Design review: a nanobody against a Bacteroidota response regulator

Target, a response regulator from Bacteroidota: MKQILVVDDEKLVREGIQEALADEGYAVYTASNGNEAIKALQVFVPDVIITDIIMPEADGIEVLLHAKKLQPKPRIIAISGGGRISANDHLATARKLGADVILTKPFSIETLLEAIEKQ

Starting nanobody, numbered sequentially along the chain: QVQLVESGGGSVQPGESLRLSCQASGRGFSDYAMAWYRQAPGKQRELVARIGDGGRIKYGDSAWGRFTISRDNTRNTVYLQMTSLNVEDTAVYYCNGRLTLFGPGVRRENYWGRGTQVTVSS

Co-folded model of the target and the binder:
């Protein structure tokens, strides 16, 4: 069973993703901000990290940096949740820092499942 | 608003084949995950097969190896090819269309057809 960490500060989206992925048979853990995510990563290594890169405290990039150091390295899916100019800058940075997939909100459950499963 | 209309049901003998079709009306068919469910008398509705907007396919336990789901986005149609039918496949078969979009918020749409009867008997 693959373990997934979902990091998003918007409760409805975070819980909606958690519910949808649990229905598909994944073990899903959540964090509402980057600090909570980094704390979780100190006690387990997920197979996949799905993180919004634009959060109130700008923690998404720090989650990426911590995730890159994990062994084995998890698959990293970065999500844009902000304005287009700010989102574009953060997406370019996330790609440079090794995010495996970039998704722009809004996205479908099928798009997310493809991002999780496709190399 | 989306409407789903199933066709192709009927009565067949064990071992025979049927092809079900579901015609969707409305906009955005290619954005929906489409599925076939079935419900036999006295049983809960169960997934037969699902095909996502990107073509990802999942089969229910009862359908594996015998049934094939496909879709034609140019005709707004999803199909279920059923082979090697047996009496336990007797049920009403329902077409389902779902859309779930994440962010901002969560937008969910879920549509059902009225069903088509499949009867397998000697």
């Amino acid at each position: 069973m693959k373990q997934i960490l979902v990091v998003d500060d918007e409760k409805l989206v975070r819980e909606g993703i958690q519910e949808a992925l649990a229905d598909e048979g994944y073990a899903v853990y959540t964090a509402s901000n980057g600090n909570e995510a980094i704390k979780a990563l100190q006690v387990f290594v997920p197979d996949v990290i799905i993180t919004d890169i634009i959060m109130p405290e700008a923690d998404g990039i720090e989650v990426l940096l911590h995730a890159k150091k994990l062994q084995p390295k998890p698959r990293i899916i970065a999500i844009s949740g902000g304005g287009r100019i700010s989102a574009n800058d953060h997406l370019a940075t996330a790609r440079k820092l090794g995010a495996d997939v970039i998704l722009t909100k809004p996205f479908s459950i099928e798009t997310l499942l493809e991002a999780i499963e496709k190399q | 608003q989306v409407q789903l209309v199933e066709s192709g049901g009927g009565s067949v003998q064990p071992g025979e084949s049927l092809r079900l079709s579901c015609q969707a009306s409305g906009r955005g068919f290619s954005d929906y995950a489409m599925a076939w469910y079935r419900q036999a008398p006295g049983k809960q509705r169960e997934l037969v097969a699902r095909i996502g907007d990107g073509g990802r396919i999942k089969y229910g336990d009862s359908a594996w190896g015998r049934f094939t789901i496909s879709r034609d986005n140019t005709r707004n149609t999803v199909y279920l090819q059923m082979t090697s039918l047996n009496v336990e496949d007797t049920a009403v078969y329902y077409c389902n269309g779902r859309l779930t979009l994440f962010g901002p918020g969560v937008r969910r749409e879920n549509y059902w057809g009225r069903g088509t009867q499949v009867t397998v008997s000697s």

All structures and binding outcomes here were computed predictions, and none was measured experimentally.

1. The binder substitutions G103T and R108A, both in CDR3, ranked far worse than the starting design. G103 had only grazed target V13, K105 and P106, while R108 had formed a salt bridge with target E19. The mutant could not be placed reliably, so either crowding at the glycine or the lost charge may have been responsible. The starting sequence remained the working design.

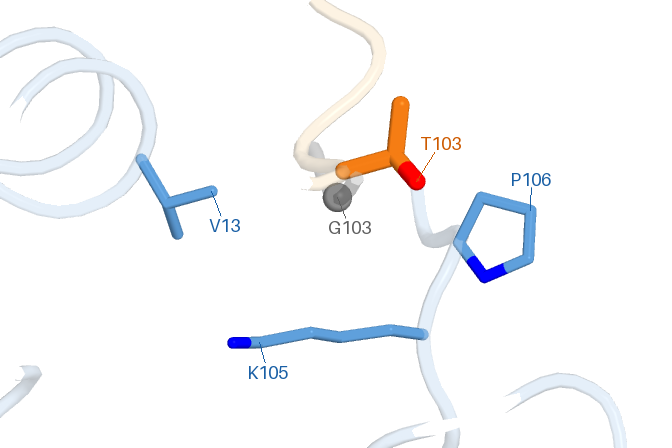
G103T near target V13, K105 and P106, with the old side chain gray, the new one orange and target residues blue. In every panel, a dashed line is a polar contact in that particular model; the text counts only contacts that most of the models share.

2. With G52K in CDR2 and L101G in CDR3, predicted affinity fell sharply. Binder G52 had sat at the edge of target E110, and L101 had rested against target S108. No dependable complex emerged. Lysine might suit a nearby glutamate in charge yet lack room, and glycine would remove leucine's packing while loosening the loop.

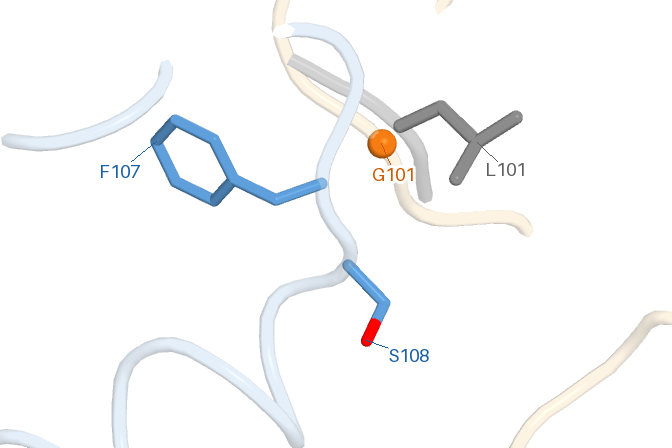
L101G beside target F107 and S108.

3. The CDR3 pair T100N and F102Y ranked worse than the working design. Both positions kept their main-chain hydrogen bonds, N100 to target I109 and Y102 to target F107. Tyrosine also retained phenylalanine's packing against target G16, I17, F107 and I109, though not S108. Its hydroxyl may have suited this largely nonpolar patch poorly, but the contacts changed too little to settle the cause.

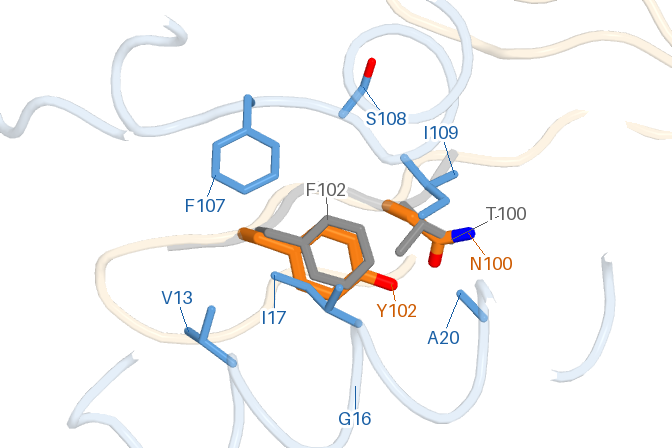
F102Y and T100N among target G16, I17, F107, S108 and I109.

4. Predicted affinity fell for R56K in CDR2 with G105D in CDR3. Binder R56 had bridged to target E24 and E117 and lain against L113, whereas lysine kept only the E117 bridge, perhaps because it lacks arginine's broad charged tip. Binder D105 lost the glycine's backbone hydrogen bond to target E10. New contacts, from binder T100 to target I109 and binder R108 to the target G16 backbone, did not compensate.

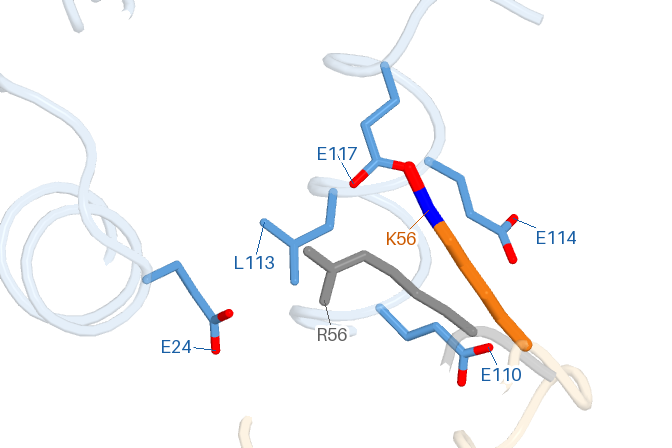
R56K with target E24, E110, L113, E114 and E117.

5. Combining D53N in CDR2 with G103D gave a mutant that ranked far worse. Binder D53 had pressed against target E110, an acid beside an acid, so asparagine could have eased repulsion. G103D, however, put a charged side chain where glycine had skirted target V13, K105 and P106. Without a trustworthy pose, the cause stayed uncertain.

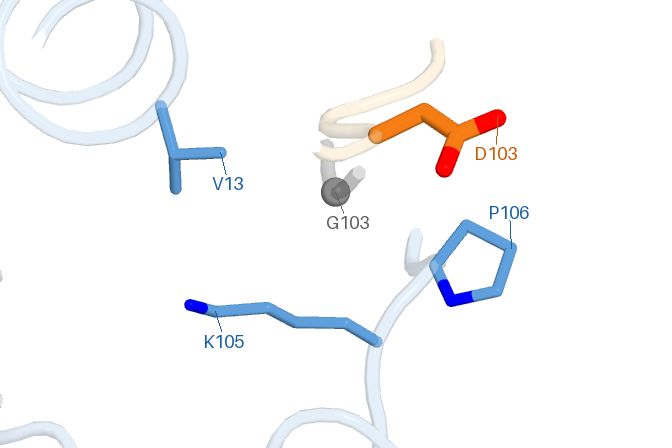
G103D near target V13, K105 and P106.

6. G103W and G105A together brought a large fall in predicted affinity. The binder's position became uncertain, leaving the fate of the hydrogen bond between its G105 backbone and target E10 unknown. Threonine, aspartate and tryptophan at binder position 103 had now all accompanied large losses. This suggested that the loop needed glycine's small size or flexibility there, although none was tested alone.

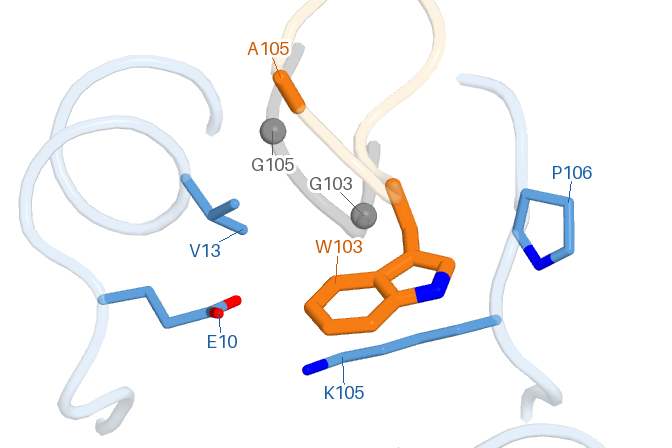
G103W and G105A with target E10, V13, K105 and P106.

7. The mutant carrying R50N in CDR2 and L101F ranked about level with the working design and was not kept. Binder F101 spread across target P106, F107 and S108, where leucine had packed only on S108. Binder position 50 exchanged a marginal contact with target E24 for one with E110. Elsewhere, binder D53 escaped its repulsion with target E110, but V106 lost its packing on target V13, so gains and losses may have cancelled.

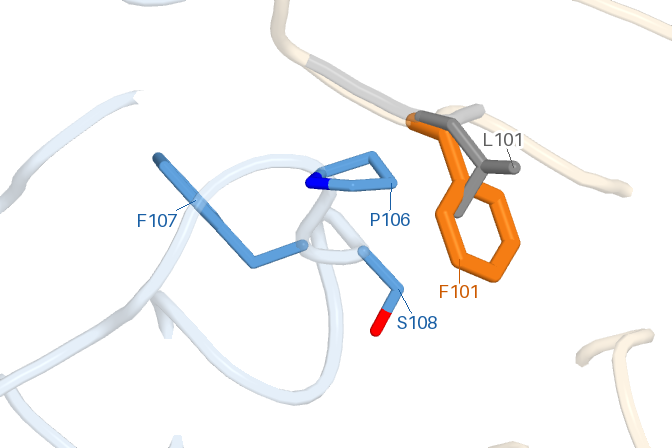
L101F against target P106, F107 and S108.

8. F102I with R108D lowered predicted affinity. Binder I102 kept the main-chain bond to target F107, but its packing narrowed to target I17 and F107. Binder D108 made no lasting contact where arginine had paired with target E19. Reversing a charge that faced an acidic surface was a plausible cost, though this mutant could not separate the substitutions.

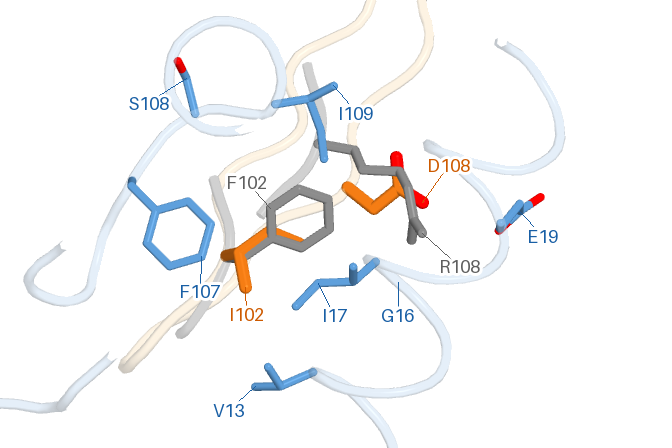
F102I and R108D with target G16, I17, E19, F107 and I109.

9. The CDR2 substitutions G52S and G54Q ranked far worse. The glycines had made only faint contact with the target, whereas serine hydrogen-bonded to target E110 and glutamine leaned on it. Meanwhile, binder R56 lost its packing on target L113 and its salt bridge to E117. The added side chains may have shifted the loop, trading valuable arginine contacts for lesser ones.

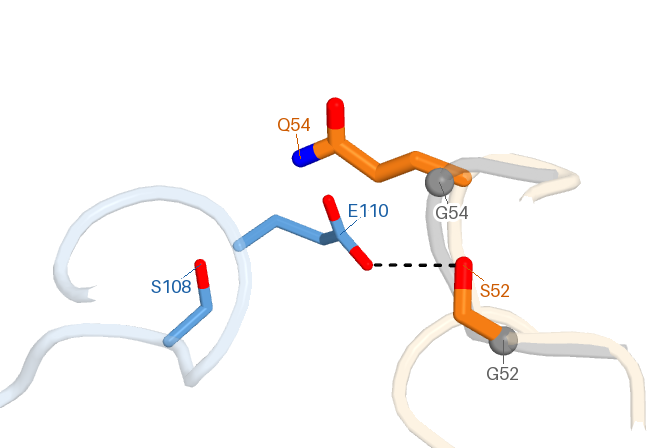
G54Q and G52S near target S108 and E110, with the old binder overlaid on the new pose.

10. When G52K was paired with R56K, predicted affinity fell steeply. There was no reliable pose to show whether lysine retained any of the arginine's hold on target E24, L113 and E117. R56K had still allowed a defined complex in mutant 4, while neither G52K mutant did, which pointed tentatively to insufficient room for lysine at binder position 52.

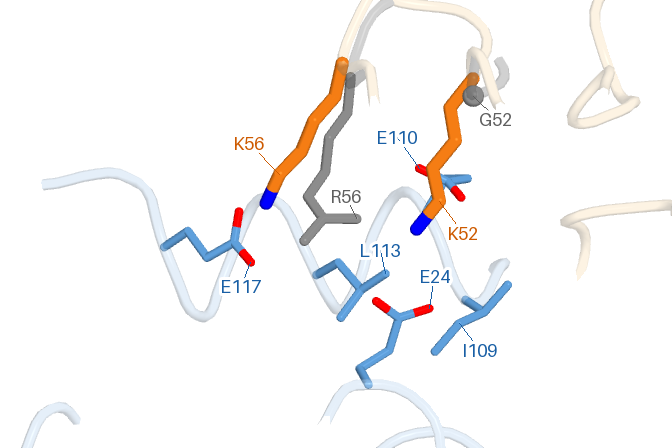
R56K and G52K near target E24, E110, L113 and E117, with the mutant overlaid on the earlier design's pose.

11. F102L and G105I left predicted affinity essentially unchanged, and the working design stood. Binder L102 packed against target G16, I17 and F107 and kept its main-chain bond, while I105 gave up the hydrogen bond to target E10. Binder R50 gained a salt bridge to target E24, which may have offset these losses. Neither an aromatic ring at 102 nor glycine at 105 appeared essential to the binder.

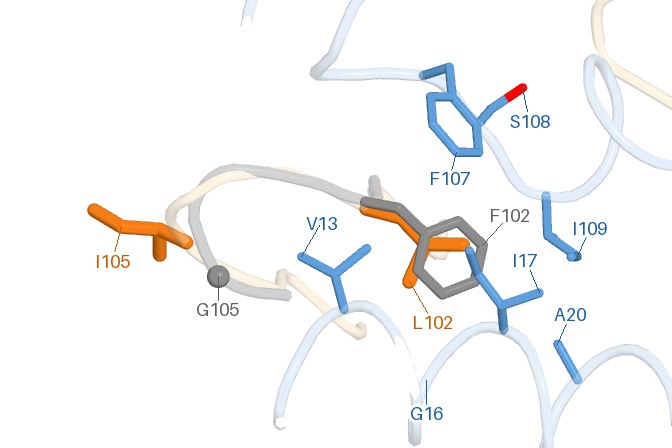
F102L and G105I with target V13, G16, I17, F107 and I109.

12. F102I combined with P104S ranked better and became the working design. As in mutant 8, binder I102 packed on target I17 and F107 and held the main-chain bond. S104, also in CDR3, only brushed target E10 and V13. Binder A33 gained packing on target E110, and R56 on target E117, but other packing was lost, so the contacts did not clearly explain the gain. Removing proline may have let the loop settle differently. The result also cast suspicion on R108D in mutant 8.

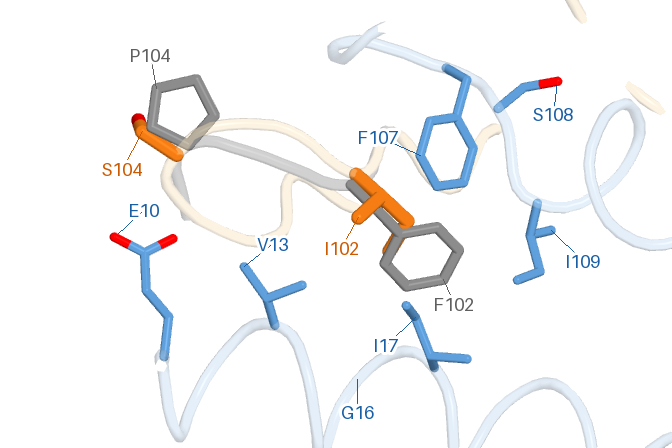
F102I and P104S with target E10, V13, I17 and F107.

13. R56P with the CDR3 substitution L99I ranked far worse than the new working design. In that design, binder R56 had formed salt bridges to target E24, E110 and E117 and packed on L113 and E117. Proline managed only a glancing contact with target E114. Binder position 99 hardly engaged the target before or after, making the lost arginine the likelier cause. New bridges from binder R98 to target E110 and binder R108 to target D23 did not make up the loss.

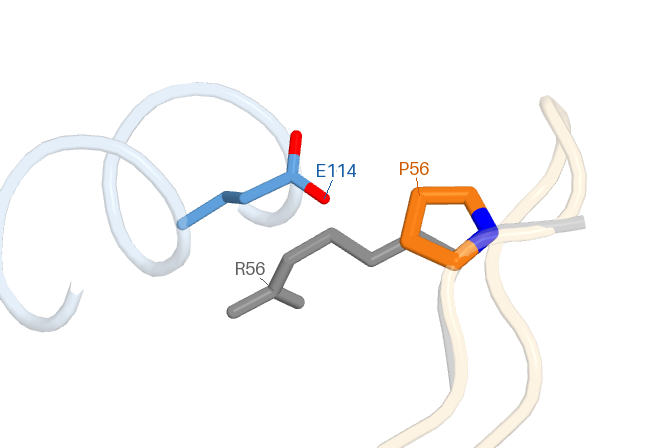
R56P near target E114, with the old binder overlaid on the new pose.

14. Predicted affinity fell a long way with R50Y and L101Y. Binder R50 had formed a salt bridge with target E24 in the working design, and tyrosine instead packed on and hydrogen-bonded to target E110. At binder position 101, packing shifted from target P106 and F107 to F107 and S108. Binder R56 also came away from target L113. The lost charge or the added bulk could have been responsible.

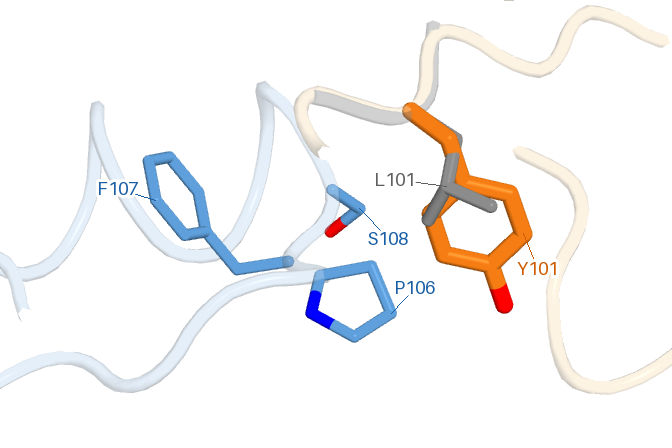
L101Y against target P106, F107 and S108.

15. The mutant with R56K and I102Y ranked far worse. Binder Y102 covered more surface than isoleucine, adding target V13, G16, S108 and I109. However, K56 kept none of the arginine's salt bridges, and binder K58 lost its bridge to target E24. Broader CDR3 packing apparently could not replace the charge pairing of CDR2, and the tyrosine may have carried a cost of its own.

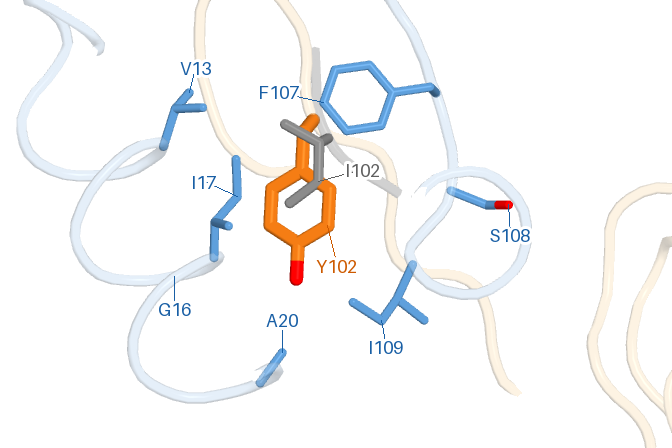
I102Y among target V13, G16, I17, F107, S108 and I109.

16. For R56K with T100V, predicted affinity fell. Binder V100, similar in shape to threonine, preserved both the main-chain bond and the packing with target I109. Binder K56 again lost the arginine's bridges and merely skimmed target E114 and E117. This made R56K the more probable cause and implied that positive charge alone was insufficient there.

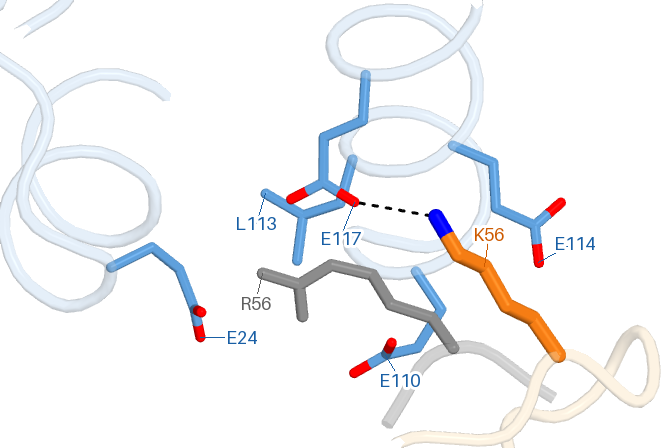
R56K beside target E24, E110, L113, E114 and E117.

17. With D53S and S104K, predicted affinity rose, and both were carried into the working design. Binder D53 had hydrogen-bonded to target S108 but sat close to the like charge of E114. Serine removed that repulsion, packed on target E110 and made a backbone hydrogen bond to it, while binder D31 in CDR1 took over the bond to target S108. Binder K104 stayed marginal to target E10 and V13. The contacts favored D53S as the explanation, though both substitutions made the binder's charge more complementary to this acidic site.

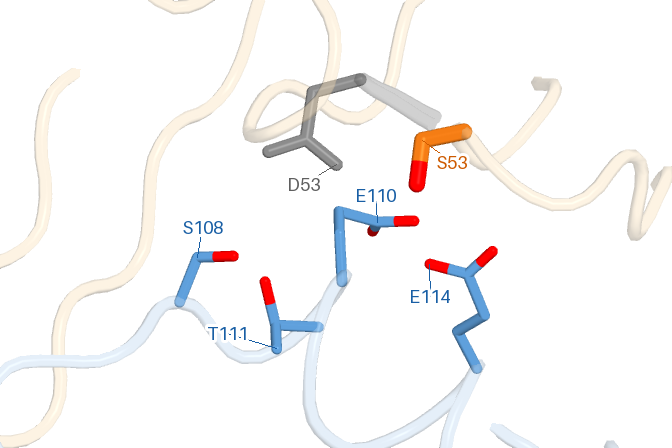
D53S with target S108, E110, T111 and E114.

18. A33K in CDR1 together with S53T ranked better, and both were kept. Binder A33 had scarcely reached target E110, whereas the long, positive lysine formed salt bridges to both target E24 and E110. Binder T53 retained the backbone hydrogen bond to target E110 but not serine's packing. Binder R50 also gained a bridge to target D23, and G54 a backbone hydrogen bond to target E114. The new charge pairs were the likeliest benefit, although A33K was not tested alone.

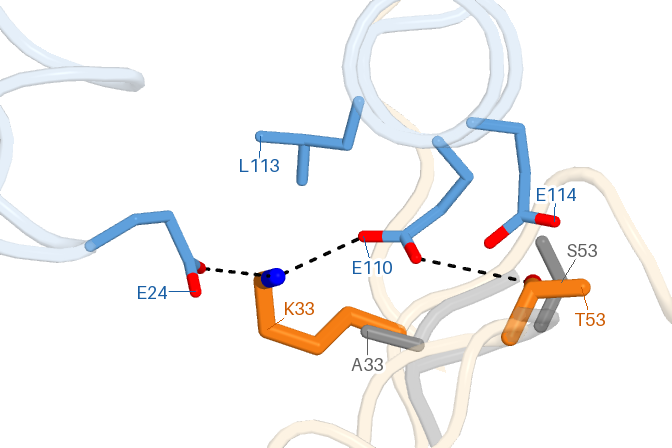
A33K and S53T with target E24, E110, L113 and E114.

Mutant 18 was the best design overall. It differed from the start by A33K, D53T, F102I and P104K, ranked far better, and had a confidently predicted interface.

Final nanobody: QVQLVESGGGSVQPGESLRLSCQASGRGFSDYKMAWYRQAPGKQRELVARIGTGGRIKYGDSAWGRFTISRDNTRNTVYLQMTSLNVEDTAVYYCNGRLTLIGKGVRRENYWGRGTQVTVSS

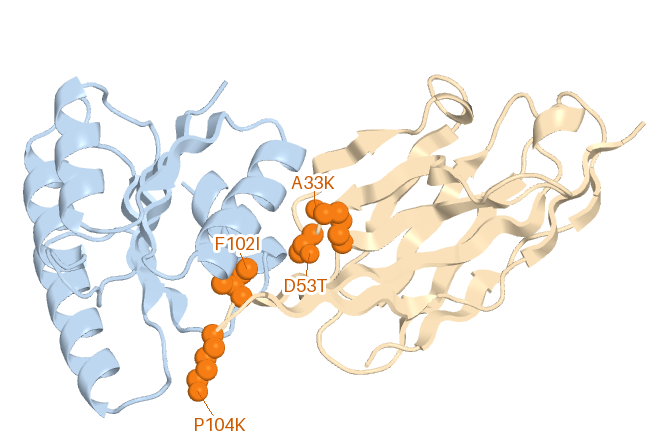
The whole final complex, with the target pale blue, the binder pale orange and side chains that differ from the start as orange spheres.

The predictions favored a binder that met the target's acidic helices with positive side chains. In the final design, binder R56 bridged to target E24 and E117 and hydrogen-bonded to Y26, and binder K33 paired with target E24 and E110. Binder R50 paired with target D23, and binder R108 with target E19. A small, neutral hydroxyl side chain suited binder position 53, while binder D31 hydrogen-bonded to target S108 and T111.

In CDR3, the favored arrangement joined the main chain of binder positions 100 and 102 to target I109 and F107. Binder L101 lay along target P106 to S108, and a nonpolar side chain at 102, isoleucine in the best design, met target I17, F107 and I109. Wider aromatic contact brought no evident advantage, and binder position 104 accepted serine or lysine.

The predictions disfavored replacing binder R56, even with lysine, adding side chains at G52, G54 or G103, placing tyrosine at 102, and removing or reversing the charge of R108. Every mutant carried paired substitutions, so these preferences remained inferences, best supported for keeping R56, G52 and G103.